# Mutating a minibinder against a DUF1330 domain-containing protein

The target, a DUF1330 domain-containing protein from Candidatus Manganitrophaceae bacterium: MKNLLISVIAIFLLGGCAHHKSTHVPTDRLYVVVDVDITDVEKYDRFLALEAPILKKFDSYVAMDIRSEDQKKRYIIVSFPDSETLDKFVKSAEFQKILPLNKESAKSKIFHGHQHGG

The starting design, a 76-residue minibinder: SEEERQTMISFLRFAISVLKAILKTGKGLRNAQLLYVISKQALKKLENDGLTPEEVESYKSVLDATESWIKEQEAQ

Here is the predicted structure of the unmutated complex.
């Protein structure tokens, strides 16, 4: 019974690839998994809205964003060209300016998933 | 680190539940591709460290089914 509710949450997300024979995840990028426990949903959504254009300046994007039904839990996978670009993004003035919104709205935990040769 | 390991376990459990949903609905190829690769790496790191044998077997089964489904979708 309860497993069916997760199905509803997972479905809404996907930007399709253009060509069916080449639809696989890019293998030459760094993927960062962010495990988010949300305490202020509105403020966290505002952080993500401001983060998106900043990520774009660094050739980076949110590859996946999945939320629990109760909105308290979120898994976000962010795609970066490489670890140097991730470092530049994190240290950028633009990201640092919005980082307080993240800190005031959620607890985030991170691990790196790397895809190579894929 | 212990915190990173616990985060990886939590992600793996969640990703498996999402993959089960994708397999049931037949929708979400891009998410299945991404989750499959990251989850396979996570399971390999955790299979002898942090998961029960029952979880390992169950998660391997879901990942095997996901791989087969992805290959079927890519062949179309």
């Amino acid at each position: 019974m309860k497993n069916l509710l997760i199905s509803v949450i997972a479905i809404f997300l996907l930007g399709g690839c253009a060509h069916h024979k080449s639809t696989h995840v890019p293998t030459d990028r760094l993927y960062v998994v962010v495990d988010v426990d949300i305490t202020d949903v509105e403020k966290y959504d505002r952080f993500l809205a401001l983060e998106a254009p900043i990520l774009k300046k660094f050739d980076s994007y949110v590859a996946m964003d999945i939320r629990s039904e109760d909105q308290k839990k979120r898994y976000i996978i962010v795609s970066f060209p490489d670890s140097e670009t991730l470092d530049k993004f994190v240290k950028s003035a633009e990201f640092q300016k919005i980082l307080p919104l993240n800190k005031e709205s959620a607890k985030s935990k991170i691990f790196h998933g790397h895809q190579h040769g894929g | 680190s212990e915190e990173e390991r616990q985060t990886m376990i939590s992600f793996l459990r969640f990703a498996i539940s999402v993959l089960k949903a994708i397999l049931k609905t037949g929708k979400g190829l891009r998410n299945a591709q991404l989750l499959y690769v990251i989850s396979k790496q996570a399971l390999k790191k955790l299979e002898n460290d942090g998961l029960t044998p029952e979880e390992v077997e169950s998660y391997k089964s879901v990942l095997d089914a996901t791989e087969s489904w992805i290959k079927e979708q890519e062949a179309q």

The site centered on the target's β-strands, which presented Tyr31, Val33, Met64, Ile66, Tyr75, Ile77 and Phe111, with Asp35 and Lys109 alongside. A loop containing Thr23 to Thr27 and a greasy N-terminal helix lay nearby. The binder met this surface with its first two helices.

Every structure and every effect on binding here is a computational prediction, and none was measured. Each variant was built on the current lead, meaning the best design up to that point, and compared with it.

## K45Q

The first mutation replaced Lys45, in the binder's second helix, which had no stable contact with the target. The K45Q mutant was predicted to bind about as well as the starting design. The glutamine only grazed the target's His114, so this position probably lay too far out for the lost charge to matter. The starting design remained the lead.

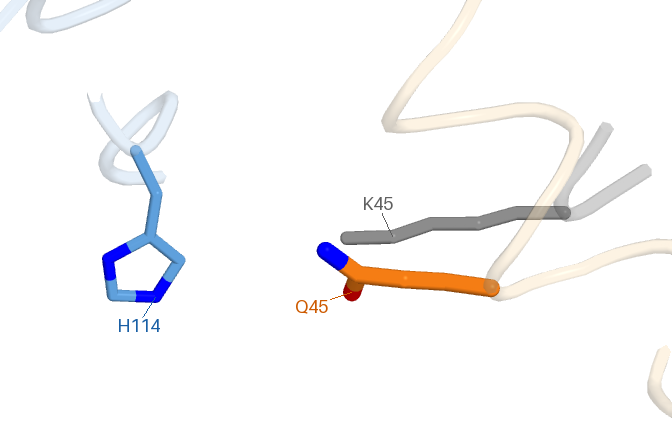
K45Q near the target's His114, with the old side chain in gray, the new one in orange and target residues in blue. Each close-up shows one of several predicted models, with close polar atoms joined by dashes; only those that persist from model to model count as bonds in the text.

## S17W

Ser17, in the binder's first helix, also lacked a consistent partner. In the model, tryptophan made the binder neither tighter nor looser. The large ring found Ile6 in the target's N-terminal helix, but that contact evidently added little, and the mutation was not kept.

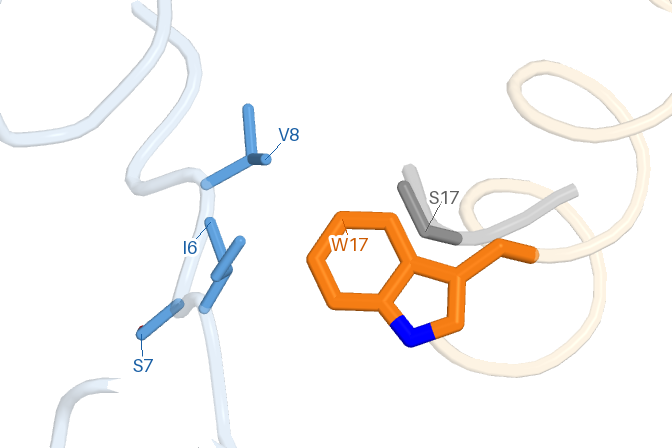
S17W beside the target's Ile6, Ser7 and Val8.

## Q33K

The binder's Gln33, in the second helix, hydrogen-bonded to the backbone of the target's Thr23. Engineered into the current lead, Q33K tightened predicted binding and became the new lead.

Lysine kept the hydrogen bond and also leaned against the target's Val25. The binder shifted, bringing its Leu29 and Arg30 against the target's Thr23 and letting Arg30 hydrogen-bond to the backbone of the target's Ala63. Lysine's long hydrocarbon stem and charged tip may suit a loop that offers both a nonpolar side chain and exposed backbone, though the shift could share the credit.

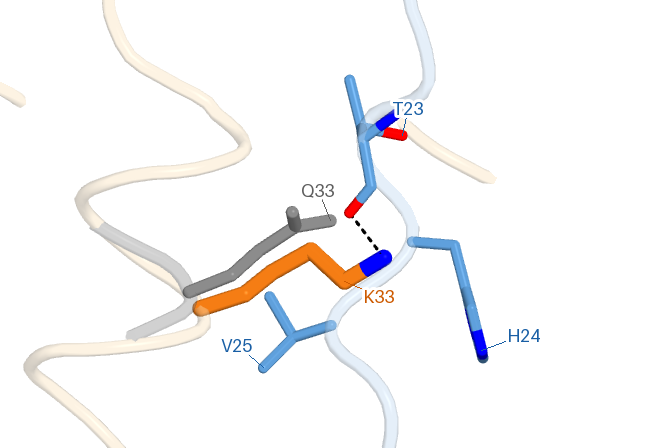
Q33K alongside the target's Thr23, His24 and Val25.

## F11L

Phe11, in the binder's first helix, rested on the target's Val33, Tyr75 and Phe111. Per the model, F11L sharply lowered affinity. The variant could not be placed reliably, so there were no new contacts to read. Leucine is hydrophobic too, but it probably could not cover this aromatic patch as a broad, flat ring did. Phe11 stayed.

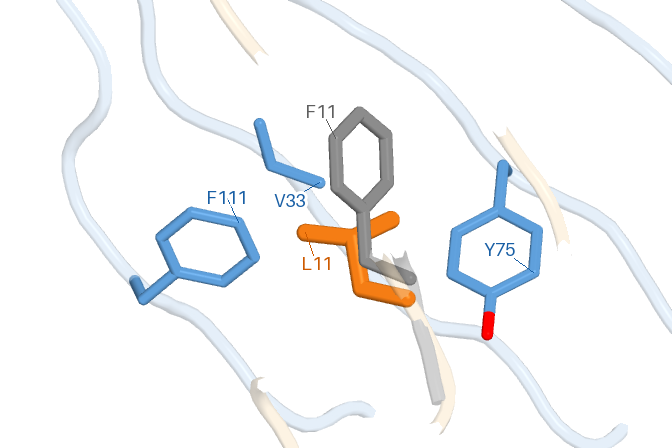
F11L overlaid on the lead's pose, with the target's Val33, Tyr75 and Phe111.

## R30M

The binder's Arg30, which lay against the target's Thr23 and hydrogen-bonded to the Ala63 backbone, was changed to methionine. The predicted outcome was a decline in binding.

Met30 made no lasting contact. The binder moved, separating its Leu29 from the target's Thr23 and its Ile38 from the target's Val33. Methionine offers much of arginine's length but cannot donate a side-chain hydrogen bond, which suggests that the polar tip helped anchor the helix. The mutation was dropped.

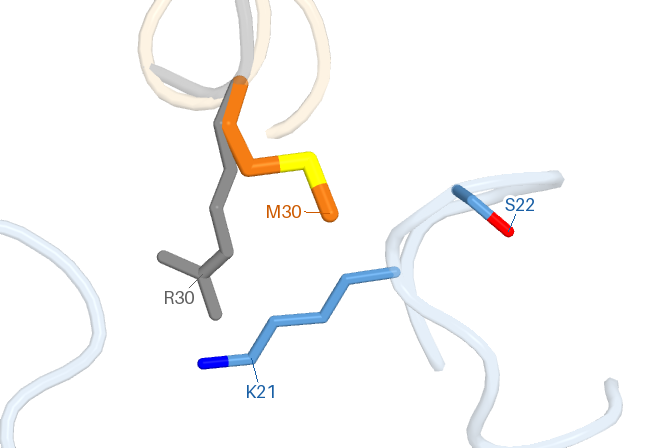
R30M near the target's Lys21 and Ser22, with the earlier binder overlaid on the variant's pose.

## I38E

Ile38, in the binder's second helix, nestled among the target's Tyr31, Val33, Ile77, Phe111 and Gly113. The I38E variant performed far worse than the current lead in the prediction and was discarded. No dependable binding arrangement emerged. Burying a carboxylate among these mostly nonpolar residues would strip away its water with little in return, a likely explanation for the loss.

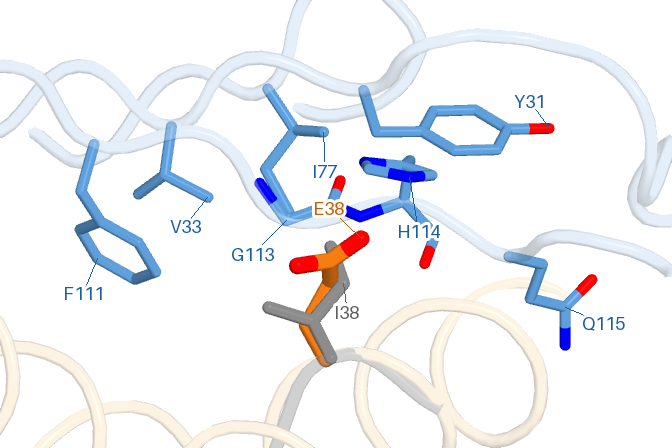
I38E overlaid on the lead's pose, among target residues including Tyr31, Val33, Ile77 and Phe111.

## L35V

One turn back along that helix, the binder's Leu35 touched the target's Met64. The L35V mutant was expected to bind less avidly than the current lead, and its position on the target was uncertain. Valine is shorter and, being β-branched, less comfortable in a helix. Either could have cost it, and leucine was retained.

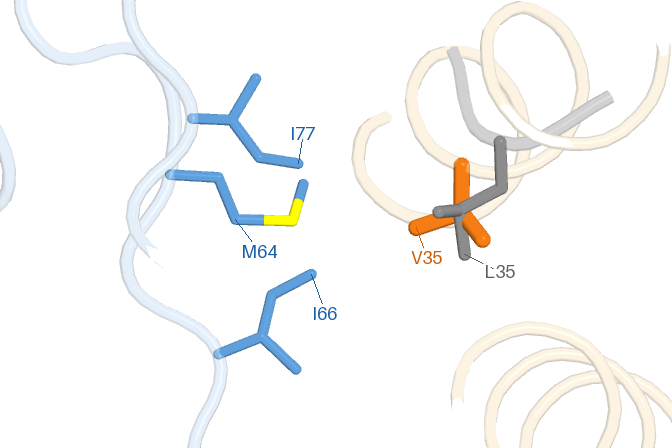
L35V facing the target's Met64, Ile66 and Ile77.

## F11M

This variant put methionine in place of the binder's Phe11, the ring on the target's Val33, Tyr75 and Phe111. F11M likely made the binder much looser, according to the model, and was set aside. As with leucine, no trustworthy pose was found. A flexible nonpolar chain seemed no better than a branched one at replacing the ring.

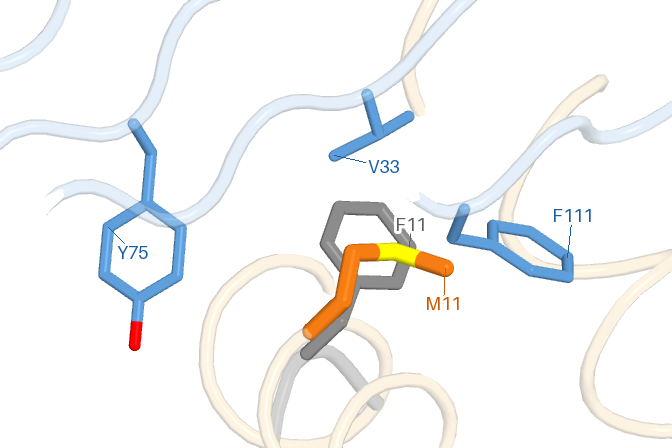
F11M with the target's Val33, Tyr75 and Phe111.

## N31D

The binder's Asn31, in the second helix, sat against the target's Met64. Introduced into the current lead, N31D roughly preserved computed binding. The similarly shaped aspartate kept that contact, while a shift brought the binder's Thr7 against the target's Asp35. The position appeared to tolerate a negative charge without profiting from it, and the lead was unchanged.

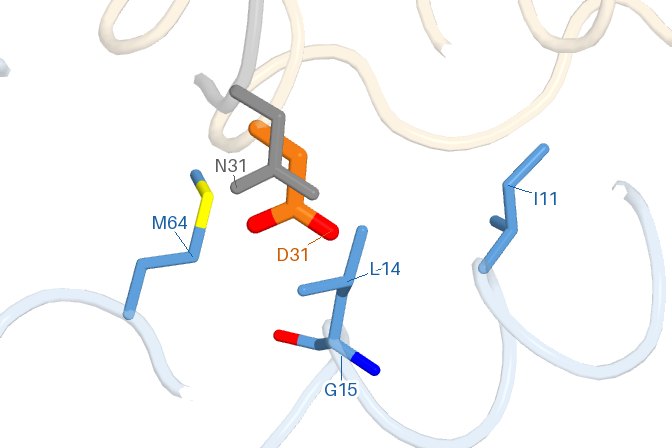
N31D near the target's Ile11, Leu14, Gly15 and Met64.

## R30S

Here serine replaced the binder's Arg30, the partner of the target's Thr23 and Ala63. Per the model, R30S probably lowered affinity, so arginine stayed.

Ser30 held no steady contact. The binder repositioned, with its Lys33 leaving the target's Val25 and its Ile38 leaving the target's Val33. Methionine had offered length without a hydrogen-bond donor, and serine a donor without length. Together they suggested that this position needed both.

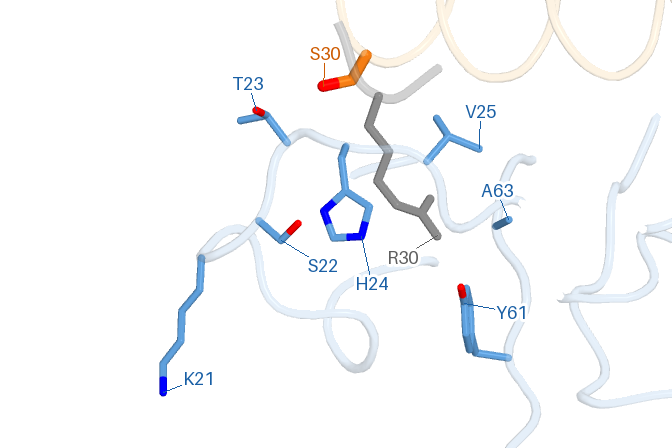
R30S with the target's Lys21 to Val25, Tyr61 and Ala63.

## T7Q

Thr7, in the binder's first helix, touched the target's Phe111 and was changed to glutamine. The modelled result was weaker binding, and the mutation was not adopted.

Gln7 kept the Phe111 contact and also reached the target's Lys109, but the binder's Ile38 lost touch with the target's Val33. The longer side chain may have gained a contact at the rim at the expense of packing in the center.

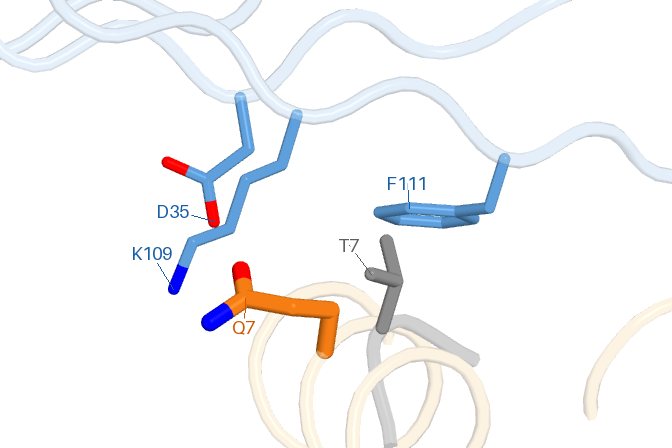
T7Q beside the target's Asp35, Lys109 and Phe111.

## V37D

In the current lead, Val37 of the binder's second helix had no persistent target contact. The V37D variant was predicted to perform on par with that lead and was not carried forward. Aspartate merely brushed the target's His116, and the binder's Lys33 came away from the target's Val25. Unlike neighboring position 38, this spot was probably exposed enough to accept a charge.

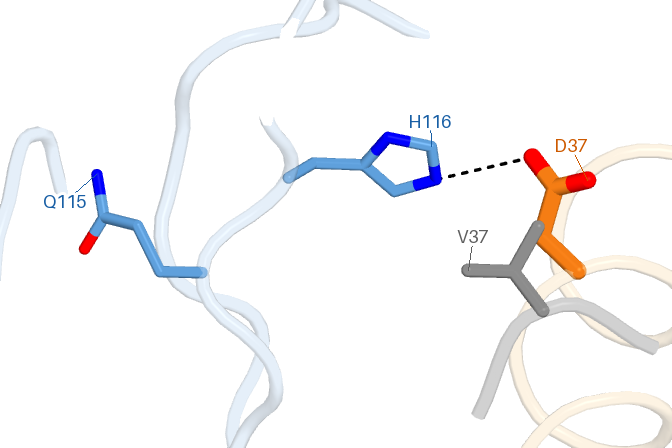
V37D near the target's Gln115 and His116.

## S10D

Ser10, in the binder's first helix, lightly touched the target's Asp35 and Tyr75. The S10D mutant was predicted to bind more avidly than the current lead and took its place, carrying Q33K with it.

The contacts did not explain the gain. Asp10 sat close to the target's Asp35, where like charges should repel, and the binder's Thr7 lost its contact with the target's Phe111. The target's nearby Lys109 might have offset the charge, but no salt bridge was seen.

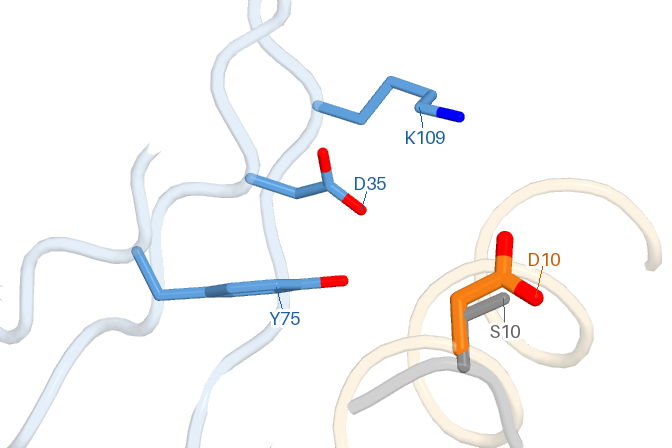
S10D with the target's Asp35, Tyr75 and Lys109.

## D10F

Next, phenylalanine replaced the binder's Asp10, removing the negative charge beside the target's Asp35. D10F made the binder far looser in the prediction, leaving no credible pose, and Asp10 was kept. Both serine and aspartate had been accommodated here, so a bulky, nonpolar ring was probably a poor match for this polar corner.

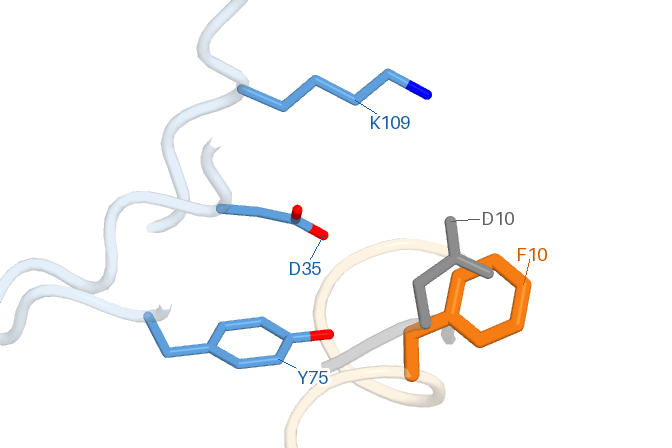
D10F with the target's Asp35, Tyr75 and Lys109.

## S17K

This mutation put lysine at the binder's Ser17, still without a regular partner on the target. Built into the current lead, S17K left predicted binding about the same and was not retained. Lysine only skimmed the target's Leu5. With serine, tryptophan and lysine all comparable, position 17 seemed to contribute little.

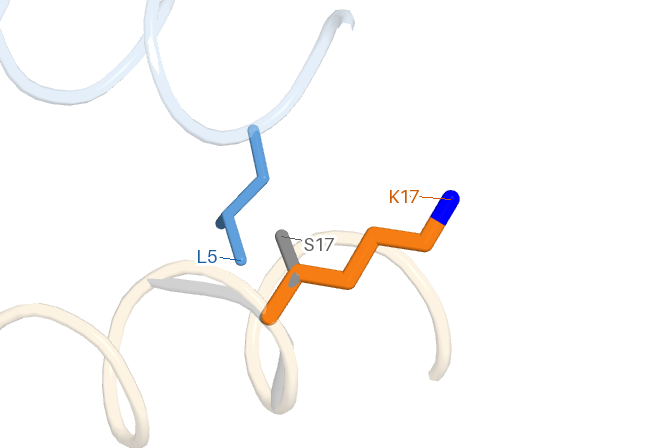
S17K near the target's Leu5, with the earlier binder overlaid on the variant's pose.

## V37F

The binder's Val37 by now rested against the target's Gln115. Per the model, V37F greatly boosted affinity, and it joined Q33K and S10D in the lead.

Phe37 lay against the target's Thr27 and Tyr31. The binder's first helix also gained contacts with the target's N-terminal helix, Phe14 meeting Val8 and Ala21 meeting Ile9. The ring probably reached a surface that valine and aspartate were too short to cover, extending the hydrophobic interface, although the distant contacts may have helped too.

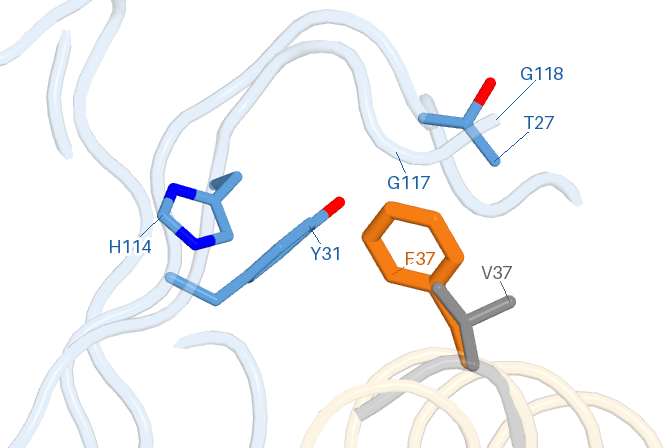
V37F with target residues including Thr27, Tyr31 and His114, with the earlier binder overlaid on the variant's pose.

## F11M revisited

Methionine was tried again at the binder's Phe11, which in the current lead touched the target's Val33, Tyr75, Ile77 and Phe111. The predicted outcome was a steep decline, and the lead stood.

Met11 kept the target's Val33 and Phe111 but missed Tyr75 and Ile77. As the binder shifted, its Glu4 left the target's Phe111, its Phe14 left the target's Val8, and its Ala21 traded the target's Ile9 for Ile6. Gains elsewhere apparently could not make up for the missing ring.

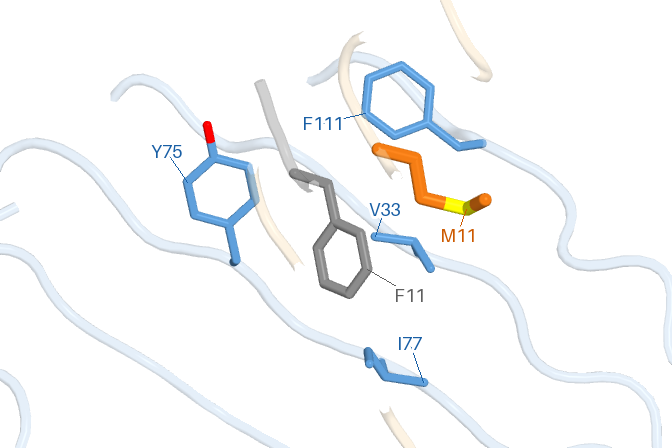
F11M among the target's Val33, Tyr75, Ile77 and Phe111.

## The resulting design

The best design overall was S10D/Q33K/V37F, with a confidently modelled interface and much stronger predicted binding than the starting design.

Its sequence: SEEERQTMIDFLRFAISVLKAILKTGKGLRNAKLLYFISKQALKKLENDGLTPEEVESYKSVLDATESWIKEQEAQ

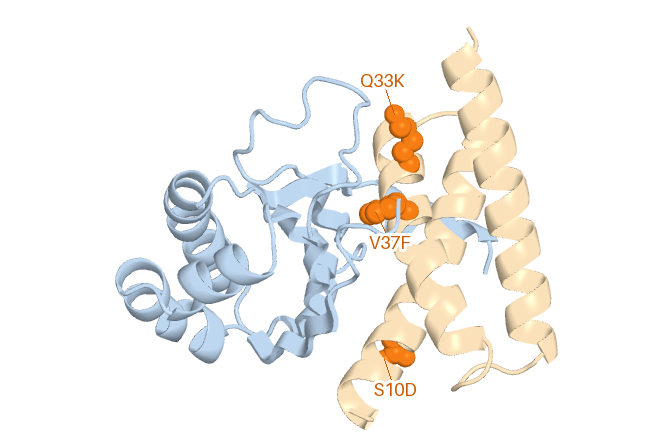
The final complex, with the target in pale blue, the binder in pale orange and the S10D/Q33K/V37F side chains as orange spheres.

## What this target wants

The predictions favored a hydrophobic center on the target's strands. That meant an aromatic ring at binder position 11 over the target's Val33, Tyr75, Ile77 and Phe111, nonpolar isoleucine at 38 on the same patch, and leucine at 35 against the target's Met64. Phenylalanine at 37, reaching the target's Thr27 and Tyr31, gave the largest predicted gain. The binder's Phe14 and Leu34 also sat in this center but were never varied.

Along the target's Thr23 loop, the predictions favored long hydrogen-bond donors, arginine at binder position 30 and lysine at 33. Position 10 suited a small polar residue, with aspartate preferred for reasons that remained unclear. The substitutions tried at 17, 31 and 45 made little difference.

The changes to avoid, by these predictions, were leucine or methionine at binder position 11, a negative charge at 38, a bulky ring at 10, valine at 35, glutamine at 7, and giving up either length or hydrogen bonding at 30.